An aspartate sits in a loop of this N-acetyltransferase from Actinomycetes, just before a proline, a valine and a histidine, placing negative charge beside a small nonpolar patch. Our binder is a 66-residue minibinder with two helices. All structures and binding effects here are computed rather than measured, and may be mistaken.

Target sequence: MTWYDRPTLVGEHVRLEPLSVDHAEGLLDAGKDPDIWTWLSLRQPRTPAEARTMVETILADPDRRAWAQVDPVTGEVAGTTSFYDIDPVHRGLYVGYTWIGARWQRTALNRAAKLLLLTRAFEELGAHRVGWHTDGLNERSQRAIERLGATREGVLRSHRIRPDGTLRDTVVYSMTAAEWPAVKARLRA

Starting binder: SDELRTVYQQYERLRKRLKRAKQELAEKMQSGDVPEEEIRATFRQALAIFRELQDAAAEYIELAEQ

Backbone model:
């Protein structure tokens, strides 16, 4: 079914390749800054073997479709991003599990990746809605989602238990198909 | 139609089952004390539910286009 496909998506500032174990060592290198892992449920890999195991864990999730974010100039792996909670019946999905290596965090790469993913979701798949979940303490992620043009819908209080045992509030955002043309124009400007 | 409603309800039940299976898998992987064979069994269960879910989604979409 097309909703679960992971085509290569090509843009000017990023190539999104279907995640595979061949990306594992690149993700190990891109993810060497421990601050990247603060809000992620997976632990930072420290070895090539751990990075391969991390990728295999990601690929084992049947309702997650992950890409490697690749710098099209150097060919380096810069990070990863995913569709998840994919709903072809209600025509919705979430974007998340996104992290970007420190070298690329201040580049056009993230905006370019969102442009590619949201174009696929709204225009190719015909999604009615795209959602984001992020930790209530993760202000950087919240600001990035808001700058994208997503609408804050609310907070799921005490929604998850974090790896350290504390309770996570989850902030919920969405974007609708009706909003997408204006957002697309802004992302391309 | 009654057929479309039946497939919709099946799809919704499978989505809930998949969410529970994924949560169970995540908990077992975080525990560190669960045998690898049990983790693999839980993964196979989640994958089987997902395959049923894909079939139900495809059936729903086909019926809804009639």
């Amino acid at each position: 079914m097309t909703w679960y496909d992971r085509p290569t998506l090509v843009g000017e500032h990023v190539r999104l390749e279907p995640l595979s174990v061949d990306h594992a060592e690149g993700l190990l290198d891109a993810g060497k800054d421990p601050d990247i892992w603060t809000w992620l449920s997976l632990r930072q890999p420290r070895t090539p073997a751990e990075a391969r195991t991390m990728v295999e864990t990601i690929l084992a999730d049947p309702d997650r479709r992950a890409w490697a974010q690749v710098d099209p100039v150097t060919g380096e792996v810069a990070g990863t991003t995913s569709f998840y909670d994919i709903d072809p019946v209600h025509r919705g999905l979430y974007v998340g599990y996104t992290w970007i290596g420190a070298r690329w965090q201040r580049t056009a790469l993230n905006r370019a990746a969102k442009l590619l993913l949201l174009t696929r979701a709204f225009e190719e798949l015909g999604a009615h809605r795209v959602g984001w979940h992020t930790d209530g303490l993760n202000e950087r992620s919240q600001r990035a989602i808001e700058r994208l043009g997503a609408t804050r819908e609310g907070v799921l209080r005490s929604h998850r238990i974090r790896p350290d045992g504390t309770l996570r509030d989850t902030v919920v955002y969405s974007m609708t198909a009706a909003e997408w043309p204006a957002v697309k124009a802004r992302l391309r400007a | 139609s009654d057929e479309l409603r039946t497939v919709y309800q099946q799809y919704e039940r499978l989505r809930k089952r998949l969410k529970r299976a994924k949560q169970e898998l995540a908990e077992k992987m975080q525990s560190g004390d669960v045998p690898e064979e049990e983790i693999r069994a839980t993964f196979r269960q989640a994958l089987a539910i997902f395959r049923e879910l894909q079939d139900a989604a495809a059936e729903y979409i086909e019926l809804a286009e009639q």

That aspartate is the target's D87, with D85 nearby and D61 and D63 on another loop. Each variant is compared with the parent sequence, meaning the best design so far. Replacements are always in the binder.

## Position 50

We begin with F to Y at position 50, where the second helix rests against the target's Y4 and P62. Computed binding goes down sharply, and the model cannot place the binder reliably. Tyrosine adds only a hydroxyl, so this spot may lack the room or the hydrogen-bond partner it needs.

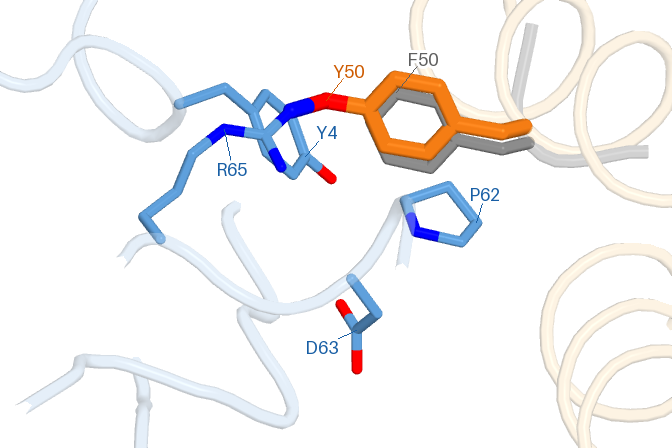
F to Y at position 50 near the target's Y4, P62 and D63, with the old side chain gray, the new one orange and target residues blue. Throughout, dashed lines are the polar contacts of just the one model drawn; the text goes by what most predictions agree on, which may be fewer bonds.

## Position 11

The binder's Y11, on the first helix, hydrogen-bonds to the target's D87 and lies against D87 and V89. Replacing it, Y to Q at position 11, puts the variant far behind in the prediction, with no dependable bound arrangement. Glutamine can hydrogen-bond, but probably cannot match the ring's reach and packing surface.

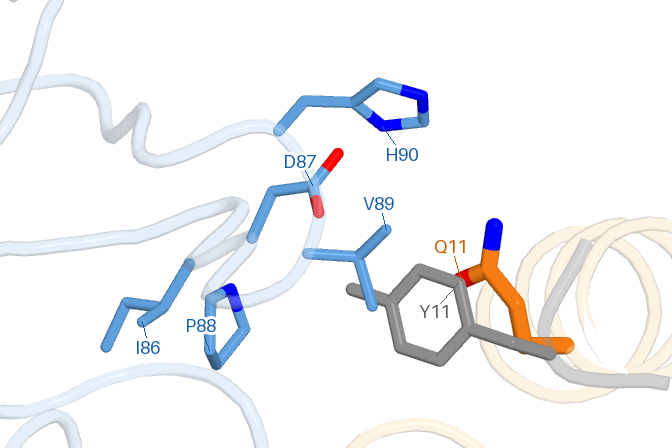
Y to Q at position 11, beside the target's D87, P88 and V89.

## Position 18

L to H at position 18 changes a first-helix residue that touches the target's D63. The predicted effect is strongly negative, and the binder's placement becomes uncertain. A flat, polar ring may fit poorly in the space leucine fills.

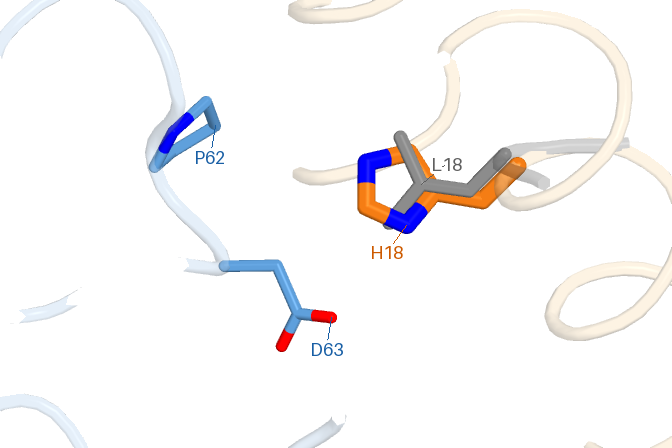
L to H at position 18, with the target's P62 and D63.

## Position 54

Q to M at position 54 alters a second-helix contact with the target's Y4. Computed binding is essentially unchanged. Methionine also leans on Y4, suggesting that the glutamine's amide is dispensable.

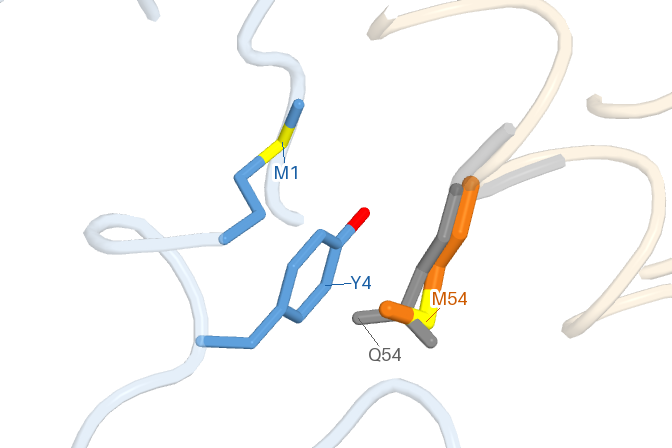
Q to M at position 54, near the target's M1 and Y4.

## Position 39

I to V at position 39 shortens a second-helix residue with no lasting target contact. The variant comes out level in the prediction. Valine also stays clear of the target, and the binder's Y8 loses its contact with V89 at no apparent cost.

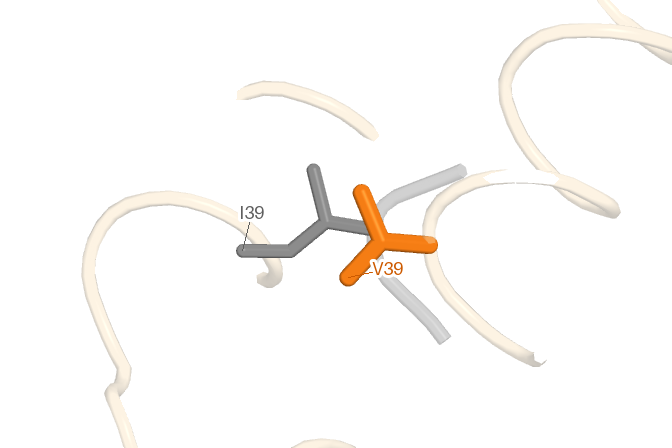
I to V at position 39, with no target residue close enough to draw.

## Positions 15, 22 and 54

This variant combines R to N at position 15, K to G at position 22 and Q to Y at position 54. R15 forms salt bridges with the target's D85 and D87 and a hydrogen bond to the I86 backbone. K22 pairs with D61 and D63, while Q54 touches Y4.

The result is a poorer predicted binder, without a trustworthy model of the complex. Losing positive charge opposite aspartates could hurt, as could a flexible glycine in a helix, but the replacements cannot be judged separately.

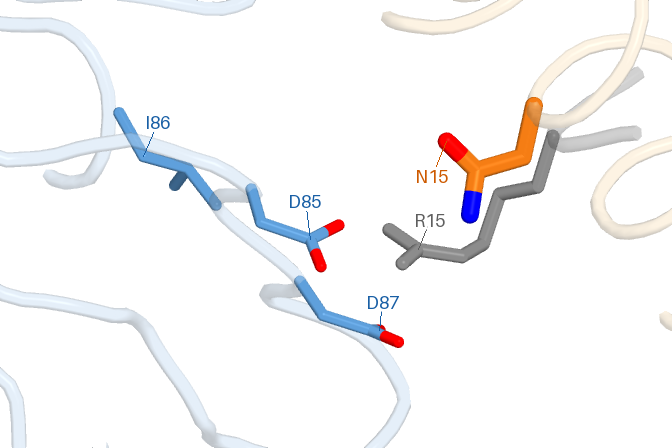
R to N at position 15, beside the target's D85, I86 and D87.

## Positions 8, 43 and 57

Next come Y to Q at position 8, F to Q at position 43 and A to K at position 57. The old residues touch the target's V89 and H90, its A60, and its M1, respectively. This is expected to be a much weaker binder, and its position on the target is unresolved. Lost packing or crowding by lysine might be responsible, though no single replacement can be blamed.

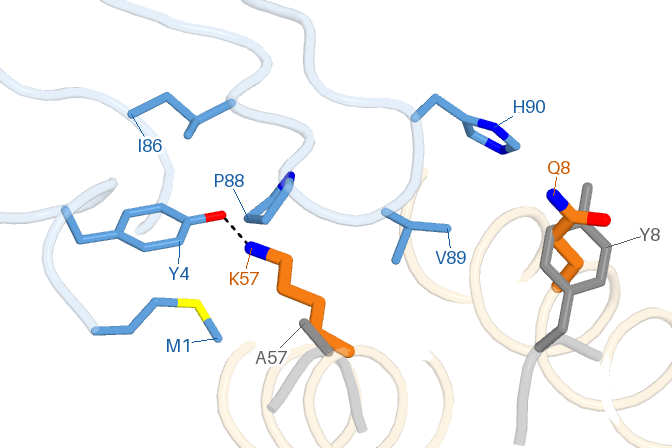
A to K at position 57 and Y to Q at position 8, with the target's M1, Y4, V89 and H90.

## Position 22

K to Y at position 22 replaces the lysine that pairs with the target's D61 and D63. Computed binding goes down. Tyrosine hydrogen-bonds to the T57 backbone and touches A60 and D61, which apparently does not make up for the salt bridges. Elsewhere, the binder's L18 reaches P62, but R15 loses its hydrogen bond to I86 and E12 sits near the like-charged D87.

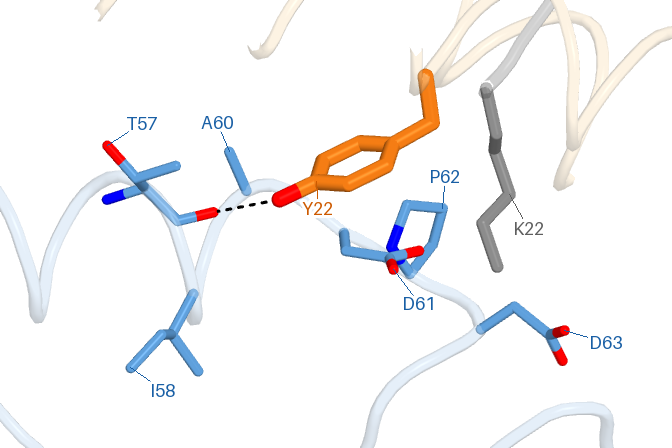
K to Y at position 22, near the target's T57, A60, D61 and D63.

## Position 19

The binder's K19, on the first helix, only grazes the target's D85. With K to L at position 19, the variant comes out behind in the prediction and has no well-defined placement. So faint a contact hardly explains this, although positive charge may help near an acidic loop even at a distance.

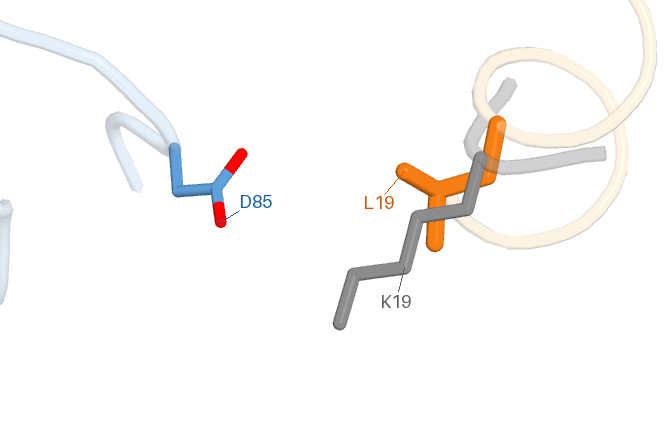
K to L at position 19, with the target's D85.

## Position 43

F to K at position 43 changes the second-helix residue lying against the target's A60. The predicted effect is positive, and this becomes the parent sequence. Lysine keeps the A60 contact, while the binder's K22 now also presses against D61 and E12 lies near D87. With no new salt bridge from K43, the contacts do not clearly explain the gain. Extra positive charge may simply suit this acidic surface.

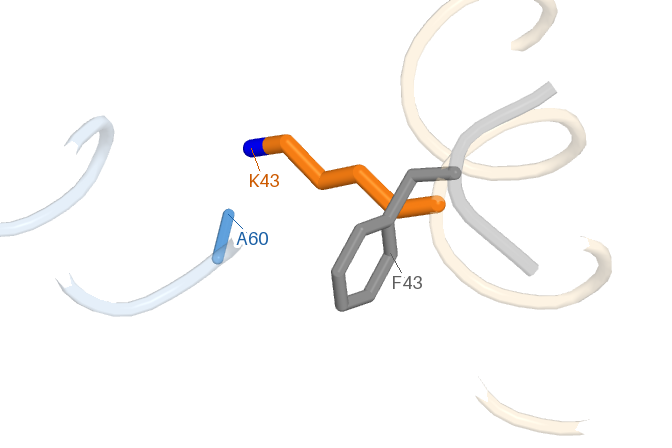
F to K at position 43, against the target's A60.

## Position 33

D to S at position 33 falls in the binder's connecting loop, which has no steady hold on the target here. The prediction hardly moves. Serine makes no lasting contact either, so removing this negative charge seems to matter little.

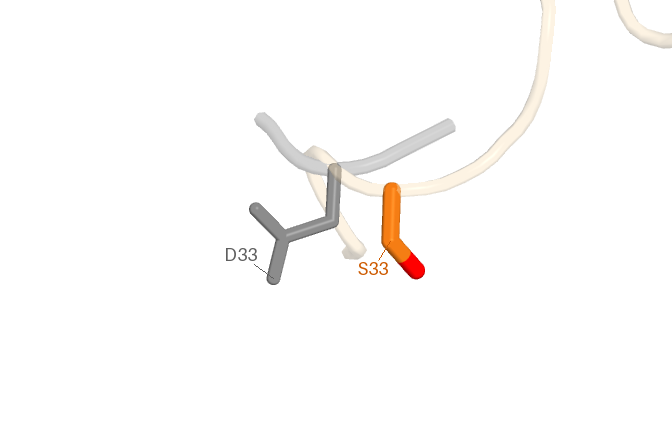
D to S at position 33, with no target residue near enough to show.

## Position 26

A to F at position 26 enlarges a first-helix residue that has no regular target contact. Computed binding goes up markedly, and the new parent sequence carries both F26 and K43. The ring reaches the target's S41, L42 and T57, probably burying surface that alanine is too short to cover.

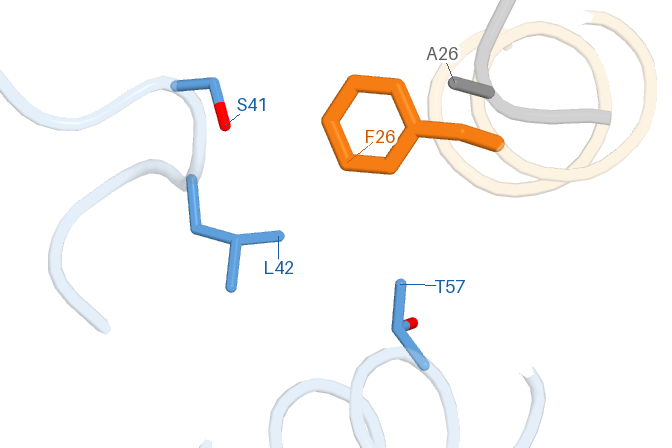
A to F at position 26, with the target's S41, L42 and T57.

## Positions 19, 22 and 50

Here we have K to M at position 19, K to R at position 22 and F to I at position 50. In the parent sequence, K19 now forms a salt bridge with the target's D85, K22 pairs with D61 and D63, and F50 touches Y4, P62 and D63.

The variant falls far behind in the prediction, with no reliable docking. That fits the earlier sensitivity at all these positions, but does not single out a cause.

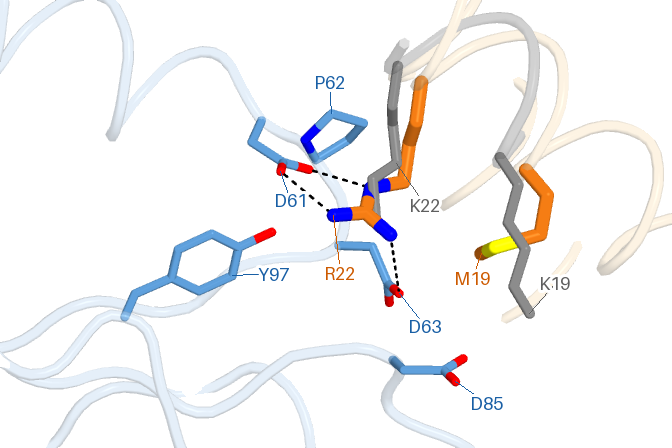
K to R at position 22 and K to M at position 19, near the target's D61, D63 and D85.

## Position 19 again

K to R at position 19 swaps the partner in the salt bridge with the target's D85. The predicted effect is neutral. Arginine makes the same bridge, which, alongside the leucine result, suggests that charge matters more than exact shape.

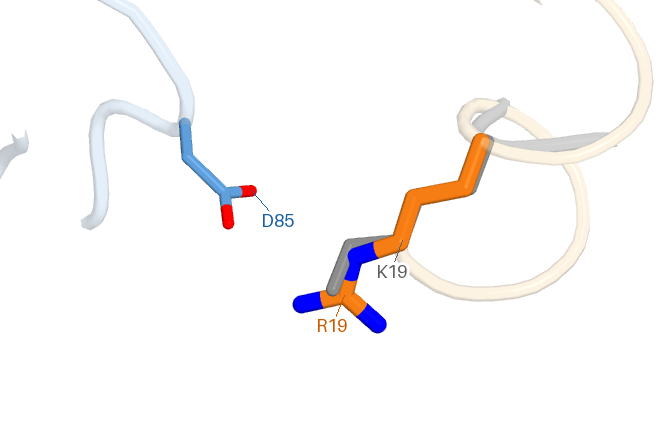
K to R at position 19, beside the target's D85.

## Position 25

L to F at position 25 enlarges a first-helix residue touching the target's A60. Computed binding stays about the same. Phenylalanine keeps that contact, while the binder's F26 trades L42 for D61, K19 loses its bridge to D85 and K22 packs less against D61. The extra bulk seems to rearrange contacts without a net benefit.

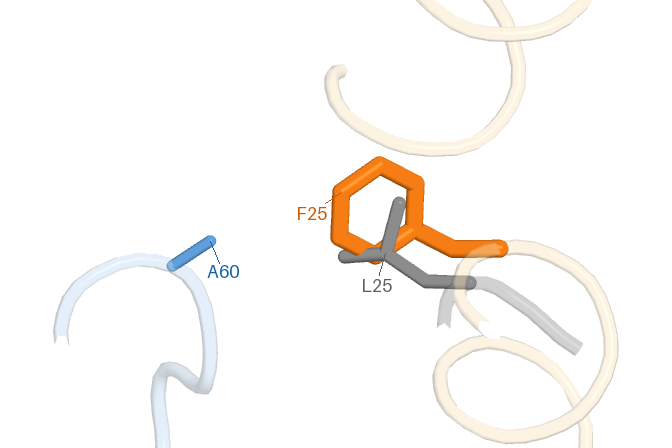
L to F at position 25, near the target's A60.

## Position 15

R to F at position 15 replaces the first-helix arginine bonded to the target's D85, I86 and D87. The variant is expected to bind about as well as the parent sequence. The ring lies against D85 and D87, the binder's K22 gains a salt bridge to D85, K43 touches A60, and E12 no longer sits close to D87. These shifts may compensate for the arginine's lost bonds.

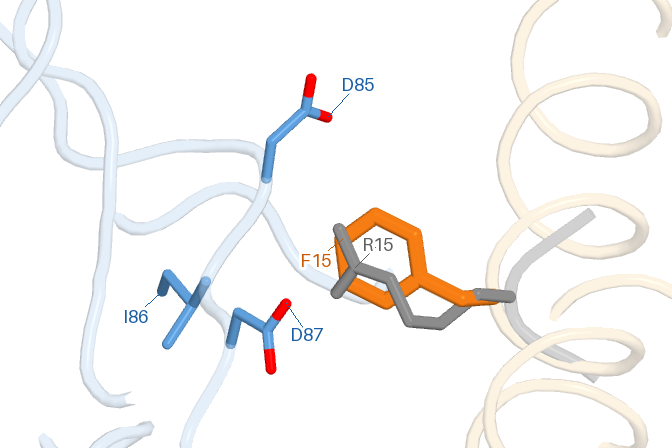
R to F at position 15, with the target's D85, I86 and D87.

## Positions 12, 23 and 54

This variant brings together E to M at position 12, Q to K at position 23 and Q to V at position 54. E12, initially hydrogen-bonded to the target's H90, now sits near the negative D87. Q23 has no steady contact, and Q54 touches Y4.

It is a better predicted binder and becomes the parent sequence. M12 just brushes H90, K23 makes no lasting contact, V54 still meets Y4, and K19 loses its bridge to D85. Relief of repulsion and a more positive overall charge are plausible reasons, but no replacement is isolated.

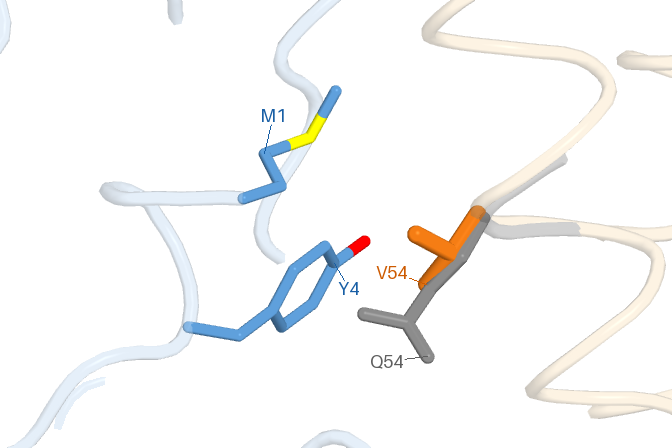
Q to V at position 54, near the target's M1 and Y4.

## What this target wants

The best design overall carries M12, K23, F26, K43 and V54. It is expected to be a much stronger binder than the starting design, and its interface is modelled with confidence.

Final binder: SDELRTVYQQYMRLRKRLKRAKKELFEKMQSGDVPEEEIRATKRQALAIFRELVDAAAEYIELAEQ

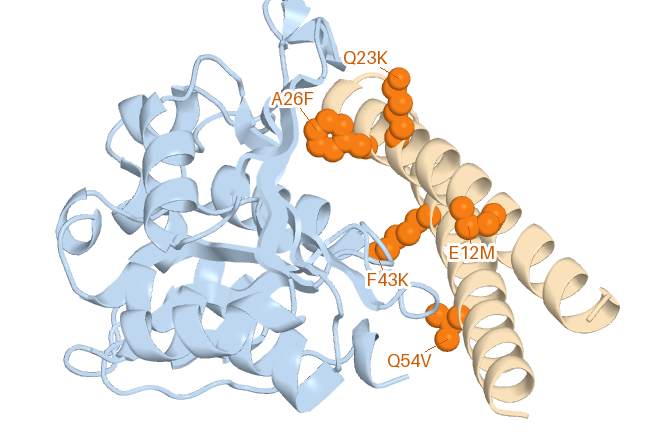
The final complex, with the target pale blue, the binder pale orange and side chains that differ from the start as orange spheres.

The predictions favor aromatic residues at key points: the binder's Y11 against the target's D87 and V89, F50 against Y4 and P62, and F26 against L42 and T57. They also favor leucine at position 18, beside D63. The binder's Y8, Y60 and I61 cover the target's P88 to H90 stretch, and L25 and M29 meet A60, though these are less thoroughly tested.

Around this packing, the predictions favor positive charge: lysine at position 22 for D61 and D63, lysine or arginine at 19 near D85, and lysine over phenylalanine at 43. Position 15 accepts arginine or phenylalanine, and position 54 tolerates several side chains. They argue against a hydroxyl on the ring at 50, glutamine at 11, histidine at 18, uncharged replacements at 19 or 22 and, more tentatively, an acidic residue at 12 facing D87.